Antibody Fv binders to the late competence development protein ComFB from Thiomicrospira

Target: MAFDAIQNYYEKLVFDEIVQHYWTHELSEDELEDIACIALNTMSPRYIRHHVDLCFFMSQEERNRMVDEVKIAVAFAYKKVFS

Starting Fv, numbered sequentially along each chain: VH: EVQLVESGGGLIQPGGSLRLSCAASGLTVSSASMSWVRQAPGKGLEWVSVINSGGRIAYADSVKGRFTISRDNSKNTLYLQMNSLRAEDTAVYYCARTSRPRASWGQGTLVTVSS VL: DIQMTQSPSSLSASVGDRVTITCQASQDVVFLLNWYQQKPGKAPKLLIYDADNLQTGVPSRFSGSGSGTDFTFTISSLQPEDIATYYCQQNFDKQHTFGQGTRLEIK

Computed backbone of the complex, before any changes:
């Protein structure tokens, strides 16, 4: 499909953060989806063509800043869902 | 009311094995993230192992390869199989649900590893 | 592993004193940091979750603050029943590690 390679890069970062750091936090499927949505909706999307934009358009420093932003956004979303 | 009751502790020689049990009521073990936490006499708390609702498991480096966490959902019971025991494994072992805000702890069971 | 370092290891204070205990994480845990109270012969009791949220039934003299790597636990006016050992615990990663504990005694 022509558009299968287009994605919001924050989706990958948010899902990775949840899978790696929150799997011990008794999260239902609904809670996982709520956390992901809340986190994604607090950030401006960063659409990429998967391989091209990573190679040409983002520095390592920019990617690191996005990871830090995601860590904070997911933690806030987690706190919102359980408040 | 959540209740967690540990059993199976005792005196064992180094190199021996024990299996601890944690019988649960008021929660369903298969739907929770359940942990073992230990405390050596006069010392602080040390996380040992966790199993989540999906069966994903992690261990502290100090016990990896020697201890095995498991559960029996039909008995609503959590287990810790401890092999190749050492003197430094001497502790009170707590069964716990430490996820916020549903923290629940058992009373602990003492394991003494001594010649 | 994320290591948690508490200060001080022990302290003595008088009834009515303000007591402060600190906890430092070796890595950023955002605000996923909890405080437990443990009395001799008893299981730990959760007091504060997610840095600053008071657990139900816990007296308001207990509070927590901080984010990132540096956290503070405070008893605003020490009571005799607050004699215990206090632990911080991070639950940011899978290895829900504890600090070494702070023993609190009454002068």
């Amino acid at each position: 499909m022509a558009f299968d390679a287009i994605q919001n890069y924050y989706e990958k970062l948010v899902f990775d953060e949840i899978v790696q750091h929150y799997w011990t936090h008794e999260l239902s499927e609904d809670e996982l989806e709520d956390i992901a949505c809340i986190a994604l909706n607090t950030m401006s999307p960063r659409y990429i063509r998967h391989h091209v934009d990573l190679c040409f358009f983002m520095s390592q420093e920019e990617r690191n800043r996005m990871v830090d932003e995601v860590k904070i956004a997911v933690a806030f979303a987690y706190k919102k869902v359980f408040s | 009311e959540v209740q967690l009751v540990e059993s199976g502790g005792g005196l064992i020689q180094p190199g021996g094995s024990l299996r601890l049990s944690c019988a649960a009521s008021g929660l369903t073990v298969s739907s929770a993230s359940m942990s073992w936490v230990r405390q050596a006499p006069g010392k602080g708390l040390e996380w040992v192992s966790v199993i989540n609702s999906g069966g994903r498991i992690a261990y502290a480096d100090s016990v990896k390869g020697r201890f095995t966490i498991s559960r029996d959902n039909s008995k609503n019971t959590l287990y810790l199989q401890m092999n190749s025991l050492r003197a430094e494994d001497t502790a009170v072992y707590y069964c716990a649900r430490t996820s916020r805000p549903r923290a629940s702890w058992g009373q602990g069971t003492l394991v003494t590893v001594s010649s | 592993d994320i290591q948690m370092t508490q200060s001080p290891s022990s302290l003595s204070a008088s009834v009515g004193d303000r007591v402060t205990i600190t906890c430092q994480a070796s890595q950023d845990v955002v605000f996923l940091l909890n405080w437990y109270q443990q009395k001799p012969g008893k299981a730990p009791k959760l007091l504060i979750y997610d840095a600053d949220n008071l657990q139900t039934g816990v007296p308001s003299r207990f509070s927590g603050s901080g984010s990132g790597t540096d956290f503070t636990f405070t008893i605003s006016s020490l009571q005799p029943e607050d004699i215990a050992t206090y632990y911080c615990q991070q639950n940011f990663d899978k290895q829900h590690t504890f600090g070494q504990g702070t023993r609190l005694e009454i002068k």

All structures and binding effects described here are computed predictions, not measurements.

1. The first mutant is VH R100H. In the starting design, VH Arg100 rests against the target's Phe82. The mutant is predicted to bind about as well as the start, which remains the current lead. The histidine instead packs and hydrogen-bonds with the target's Tyr78, apparently an even trade.

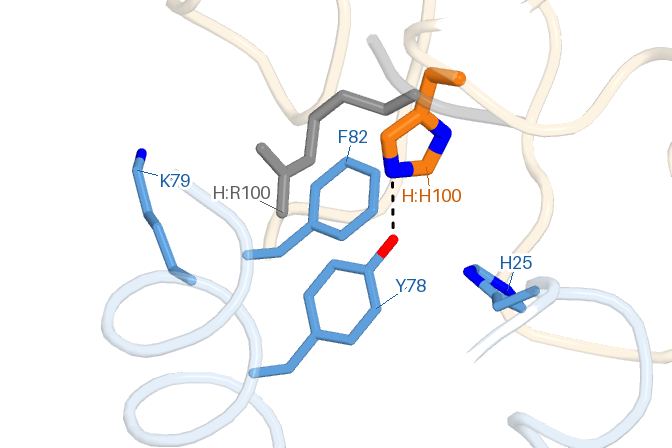
VH R100H near target His25, Tyr78, Lys79 and Phe82, with the old side chain gray, the new one orange and the target blue. These views use one predicted model apiece and draw its polar contacts as dashes; some don't hold up in repeat predictions, and the text doesn't count them.

2. In VL F31N+N53A, the phenylalanine being replaced lies on target Ala75, Phe76 and Lys79, and the asparagine grazes Lys79. According to the model, the pair likely has no effect on binding. VL Asn31 only brushes the helix and VL Ala53 has no steady contact, suggesting that the large ring is dispensable.

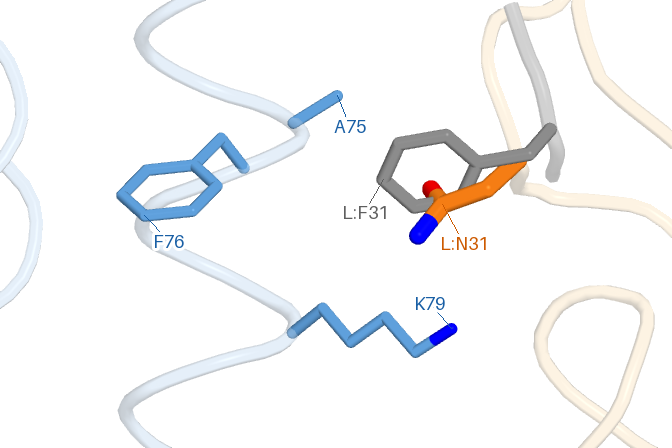
VL F31N beside target Ala75, Phe76 and Lys79.

3. VH S33Y+R100N replaces the arginine on target Phe82 and a serine that packs on target Thr24 and Glu26 and hydrogen-bonds with both. The predicted outcome is a large loss of binding. No reliable pose emerges. Tyrosine may crowd the target loop, but the replacements cannot be judged separately.

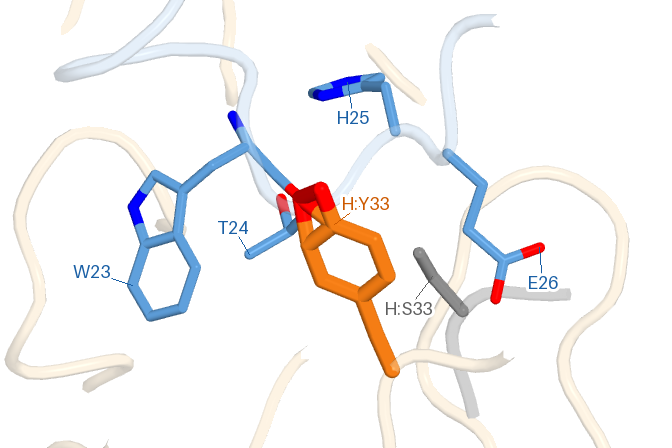
VH S33Y beside the target loop from Trp23 to Glu26.

4. VH N52I+S99Y changes an asparagine that packs on target Trp23 and hydrogen-bonds to its backbone, and a serine lying against target Glu26. This probably impairs binding severely. The model cannot place the Fv with confidence. Isoleucine has no side-chain hydrogen bond to offer and tyrosine adds bulk, so either could be responsible.

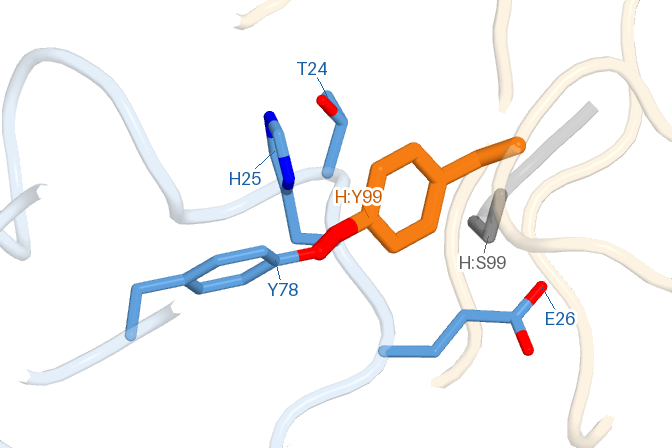
VH S99Y near target Thr24, His25, Glu26 and Tyr78.

5. VH S33K replaces only the serine held against target Thr24 and Glu26. In the prediction, it appears to compromise binding badly, and no dependable pose is found. Although lysine could in principle pair with Glu26, a long, charged side chain probably cannot fit so close to the loop backbone.

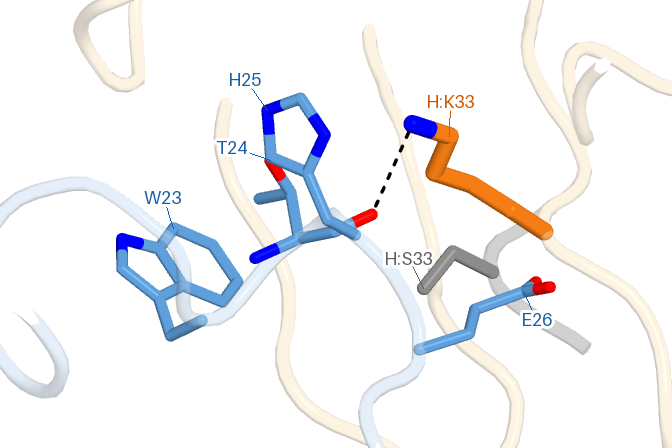
VH S33K beside the target loop from Trp23 to Glu26.

6. VH P101D + VL N53S replaces a proline with no steady target contact and the asparagine grazing target Lys79. The modelled interaction is reinforced, and this mutant becomes the current lead. Neither new residue makes much contact, but VH Arg100 now hydrogen-bonds to target Tyr78 and VH Arg102 to the Glu26 backbone, while some packing elsewhere is lost. Removing proline may let CDR-H3 settle differently, though neither replacement is tested alone.

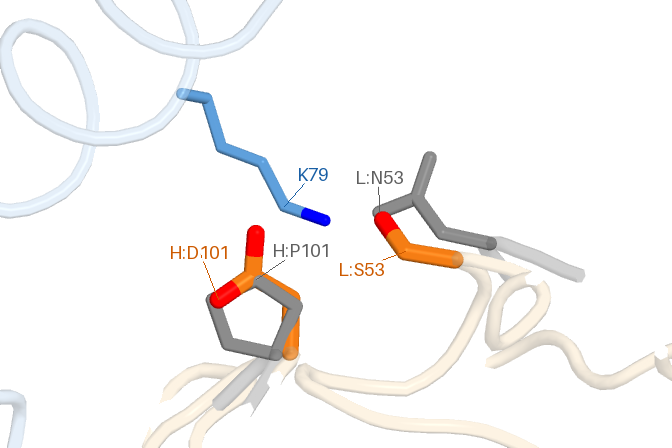
VL N53S and VH P101D with target Lys79, the old binder laid onto the new pose.

7. VL F92Y changes a ring that packs on target His21. The mutant behaves in the model as an improved binder and becomes the current lead. Tyrosine keeps that packing, adds a backbone hydrogen bond to His21, touches Lys71, and packs and hydrogen-bonds with Glu17. The likely benefit is a hydroxyl that reaches the carboxylate without giving up the ring.

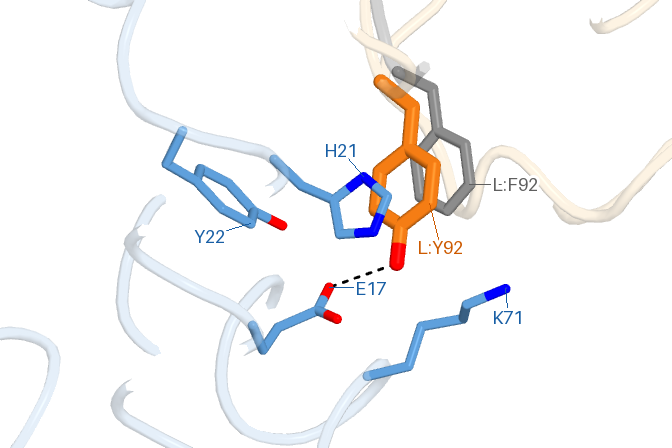
VL F92Y among target Glu17, His21, Tyr22 and Lys71.

8. VH S33Y + VL D50G replaces the serine bonded to the target loop and an aspartate resting on target Tyr78. From what the model says, binding likely falls sharply. VH Tyr33 contacts target Thr24 through Glu26, and the VL Gly50 backbone bonds to Lys79. However, VH Val50 and VH Asn52 lose their packing on Trp23. The tyrosine may wedge the loop away, although losing the aspartate could also matter.

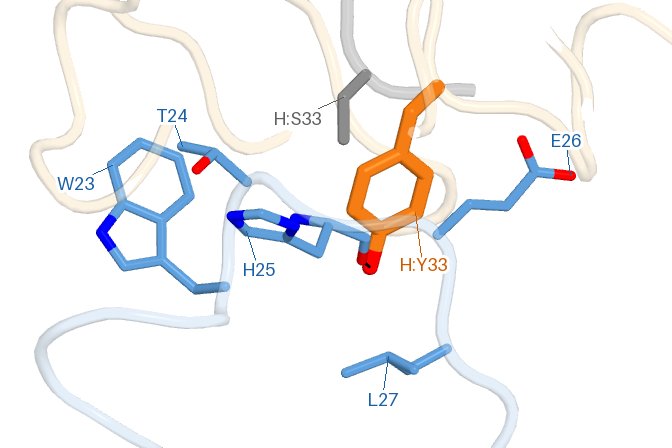
VH S33Y beside the target loop from Trp23 to Leu27.

9. VH S31R+T98M alters residues that only skim target Glu26 and Thr24, respectively. The computed outcome is no real change in binding. The arginine forms no salt bridge and the methionine has no steady contact, so both positions seem peripheral.

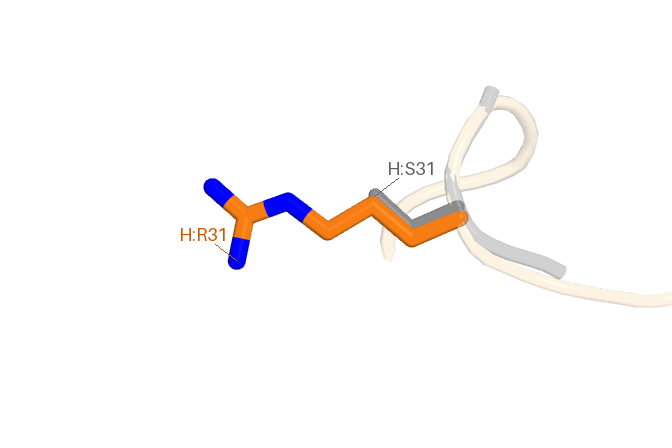
VH S31R, with no target residue close enough to be drawn.

10. VL D93F+H96P replaces an aspartate grazing target His21 and a histidine packed on target Thr24. It probably makes no difference to binding. The phenylalanine gains packing on His21 while the proline loses touch with Thr24. These effects may cancel, or both may be small.

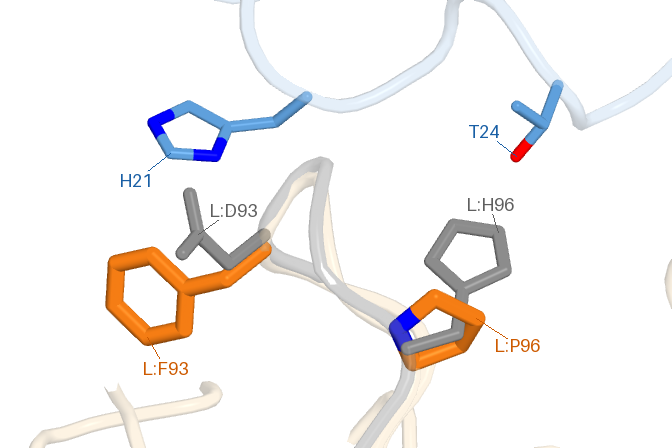
VL D93F and VL H96P with target His21 and Thr24.

11. In VL V30T+F31V, the outgoing valine touches target Ala75, and the phenylalanine covers Ala75, Tyr78 and Lys79. The pair is predicted to boost binding and is carried forward as the current lead. VL Thr30 packs on target Lys71, and VL Val31 keeps Ala75 and Lys79. VL Leu32 and VL Asn91 gain packing on target His25, with the asparagine also hydrogen-bonding to it. A slimmer CDR-L1 may seat more closely, but the credit cannot be divided.

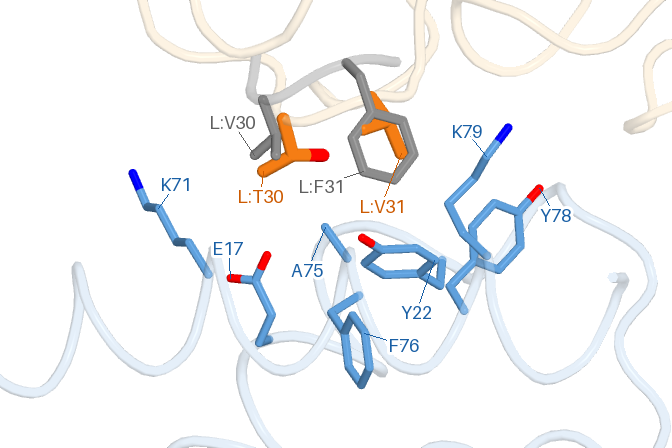
VL F31V and VL V30T near target Tyr22, Lys71, Ala75, Tyr78 and Lys79.

12. VH R56I+I57F replaces an arginine that packs on target Trp23 and hydrogen-bonds to the Val19 backbone, plus an isoleucine grazing Trp23. The modelled interaction is undisturbed. VH Ile56 keeps the packing without the hydrogen bond, and VH Phe57 stays marginal. Covering the tryptophan seems to be enough.

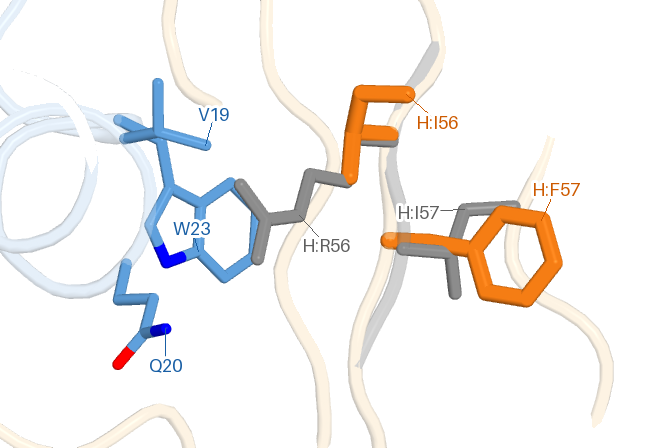
VH R56I and VH I57F near target Val19, Gln20 and Trp23.

13. VH S33Y+S99N changes the serine on target Thr24 and another that packs on Glu26 and now bonds to the His25 backbone. The mutant is predicted to be a compromised binder. VH Asn99 hydrogen-bonds to Glu26, but VH Tyr33 lacks serine's bond to Thr24. VH Val50 loses Trp23 and Thr24, and VL Asn91 loses its bond to His25. As in mutant 8, this points to crowding by tyrosine without proving it.

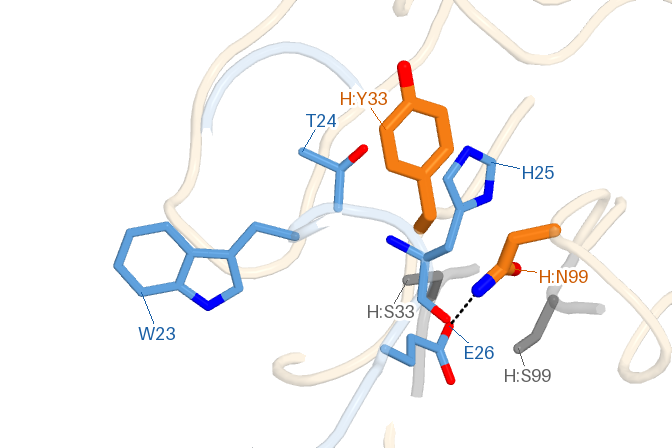
VH S33Y and VH S99N beside the target loop from Trp23 to Glu26.

14. VH S31D+R56Y revisits the serine near target Glu26 and the arginine on Trp23 and Val19. The model indicates that binding is likely unaffected. The aspartate stays marginal, and the tyrosine packs on Trp23 without bonding to Val19. Like isoleucine, it appears to supply adequate nonpolar surface.

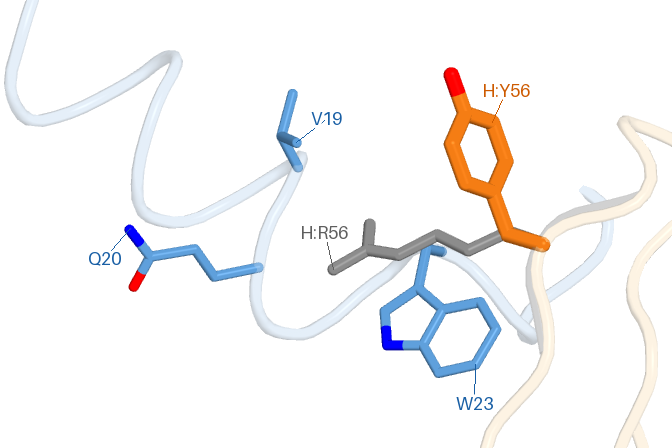
VH R56Y near target Val19, Gln20 and Trp23.

15. VH R102K + VL S53D replaces an arginine that salt-bridges target Glu26 and bonds to its backbone, and a serine now hydrogen-bonded to target Lys79. The expected outcome is no real change in binding. The lysine hardly reaches Glu26, while the aspartate forms a salt bridge with Lys79. One charge pair may compensate for the other.

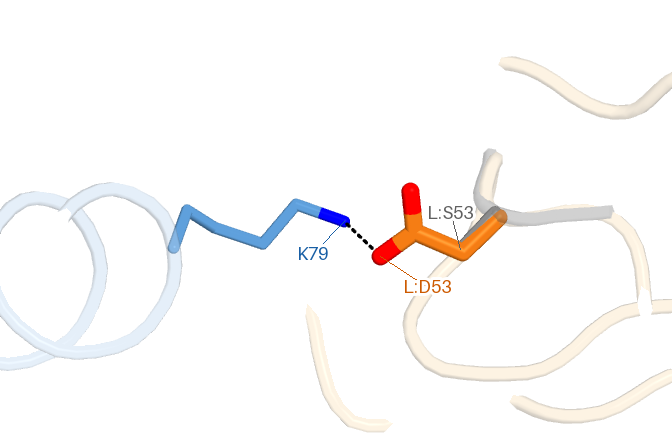
VL S53D beside target Lys79.

16. VH S33T+T98S replaces the serine bonded to the target loop and a threonine skimming target Thr24. Binding probably stays about the same. VH Thr33 packs on Thr24 and Glu26 and keeps the backbone bond to Glu26, though not the bond to Thr24. VH Ser98 remains marginal. Small size may matter more at VH 33 than that particular hydrogen bond.

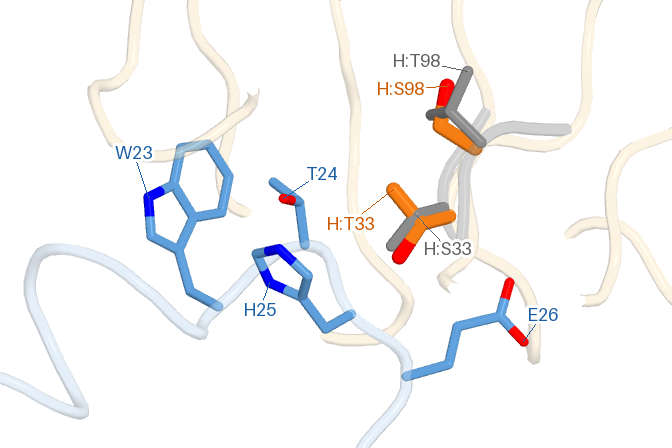
VH S33T and VH T98S beside the target loop from Trp23 to Glu26.

The best design is mutant 11, which carries VH P101D and VL V30T+F31V+N53S+F92Y. It has a confidently modelled interface and is predicted to bind far better than the start.

Final Fv: VH: EVQLVESGGGLIQPGGSLRLSCAASGLTVSSASMSWVRQAPGKGLEWVSVINSGGRIAYADSVKGRFTISRDNSKNTLYLQMNSLRAEDTAVYYCARTSRDRASWGQGTLVTVSS VL: DIQMTQSPSSLSASVGDRVTITCQASQDVTVLLNWYQQKPGKAPKLLIYDADSLQTGVPSRFSGSGSGTDFTFTISSLQPEDIATYYCQQNYDKQHTFGQGTRLEIK

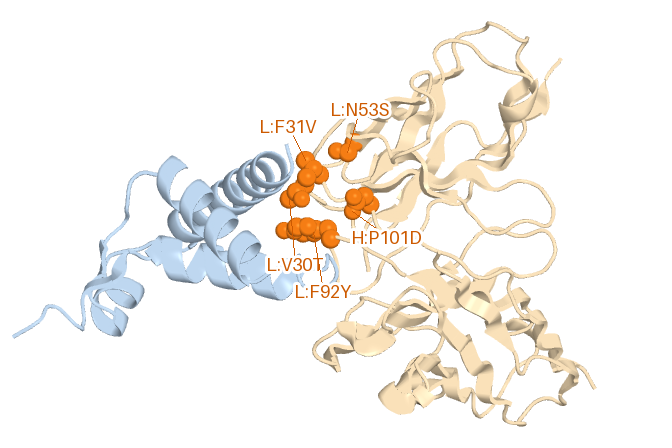
The final complex, with the target pale blue, the binder pale orange and side chains that differ from the start as orange spheres.

The predictions favor a close fit around the target loop from Trp23 to Glu26. VH 33 suits serine or threonine. Lysine there, and every mutant containing tyrosine there, is predicted to weaken binding. VH Val50, VH Asn52 and VH Ala58 cover Trp23, as does VH 56, where arginine, isoleucine and tyrosine all serve. VH Ser99 and VL Asn91 hydrogen-bond with His25, while VH Arg97 and VH Arg102 pair with Glu26. Combining isoleucine at VH 52 with tyrosine at VH 99 is best avoided.

On the target helices, the predictions favor tyrosine at VL 92 for Glu17 and His21, the only gain traced to a single replacement. They also favor a compact threonine and valine at VL 30 and 31 against Lys71, Ala75 and Lys79. VL Leu32, VL Asp50 and VH Arg100 surround Tyr78, and Lys79 takes acidic or hydroxyl partners at VL 52 and 53. VH Asp101 is worth keeping together with VL Ser53, whereas the replacements tried at VH 31, 57 and 98 bring no predicted gain.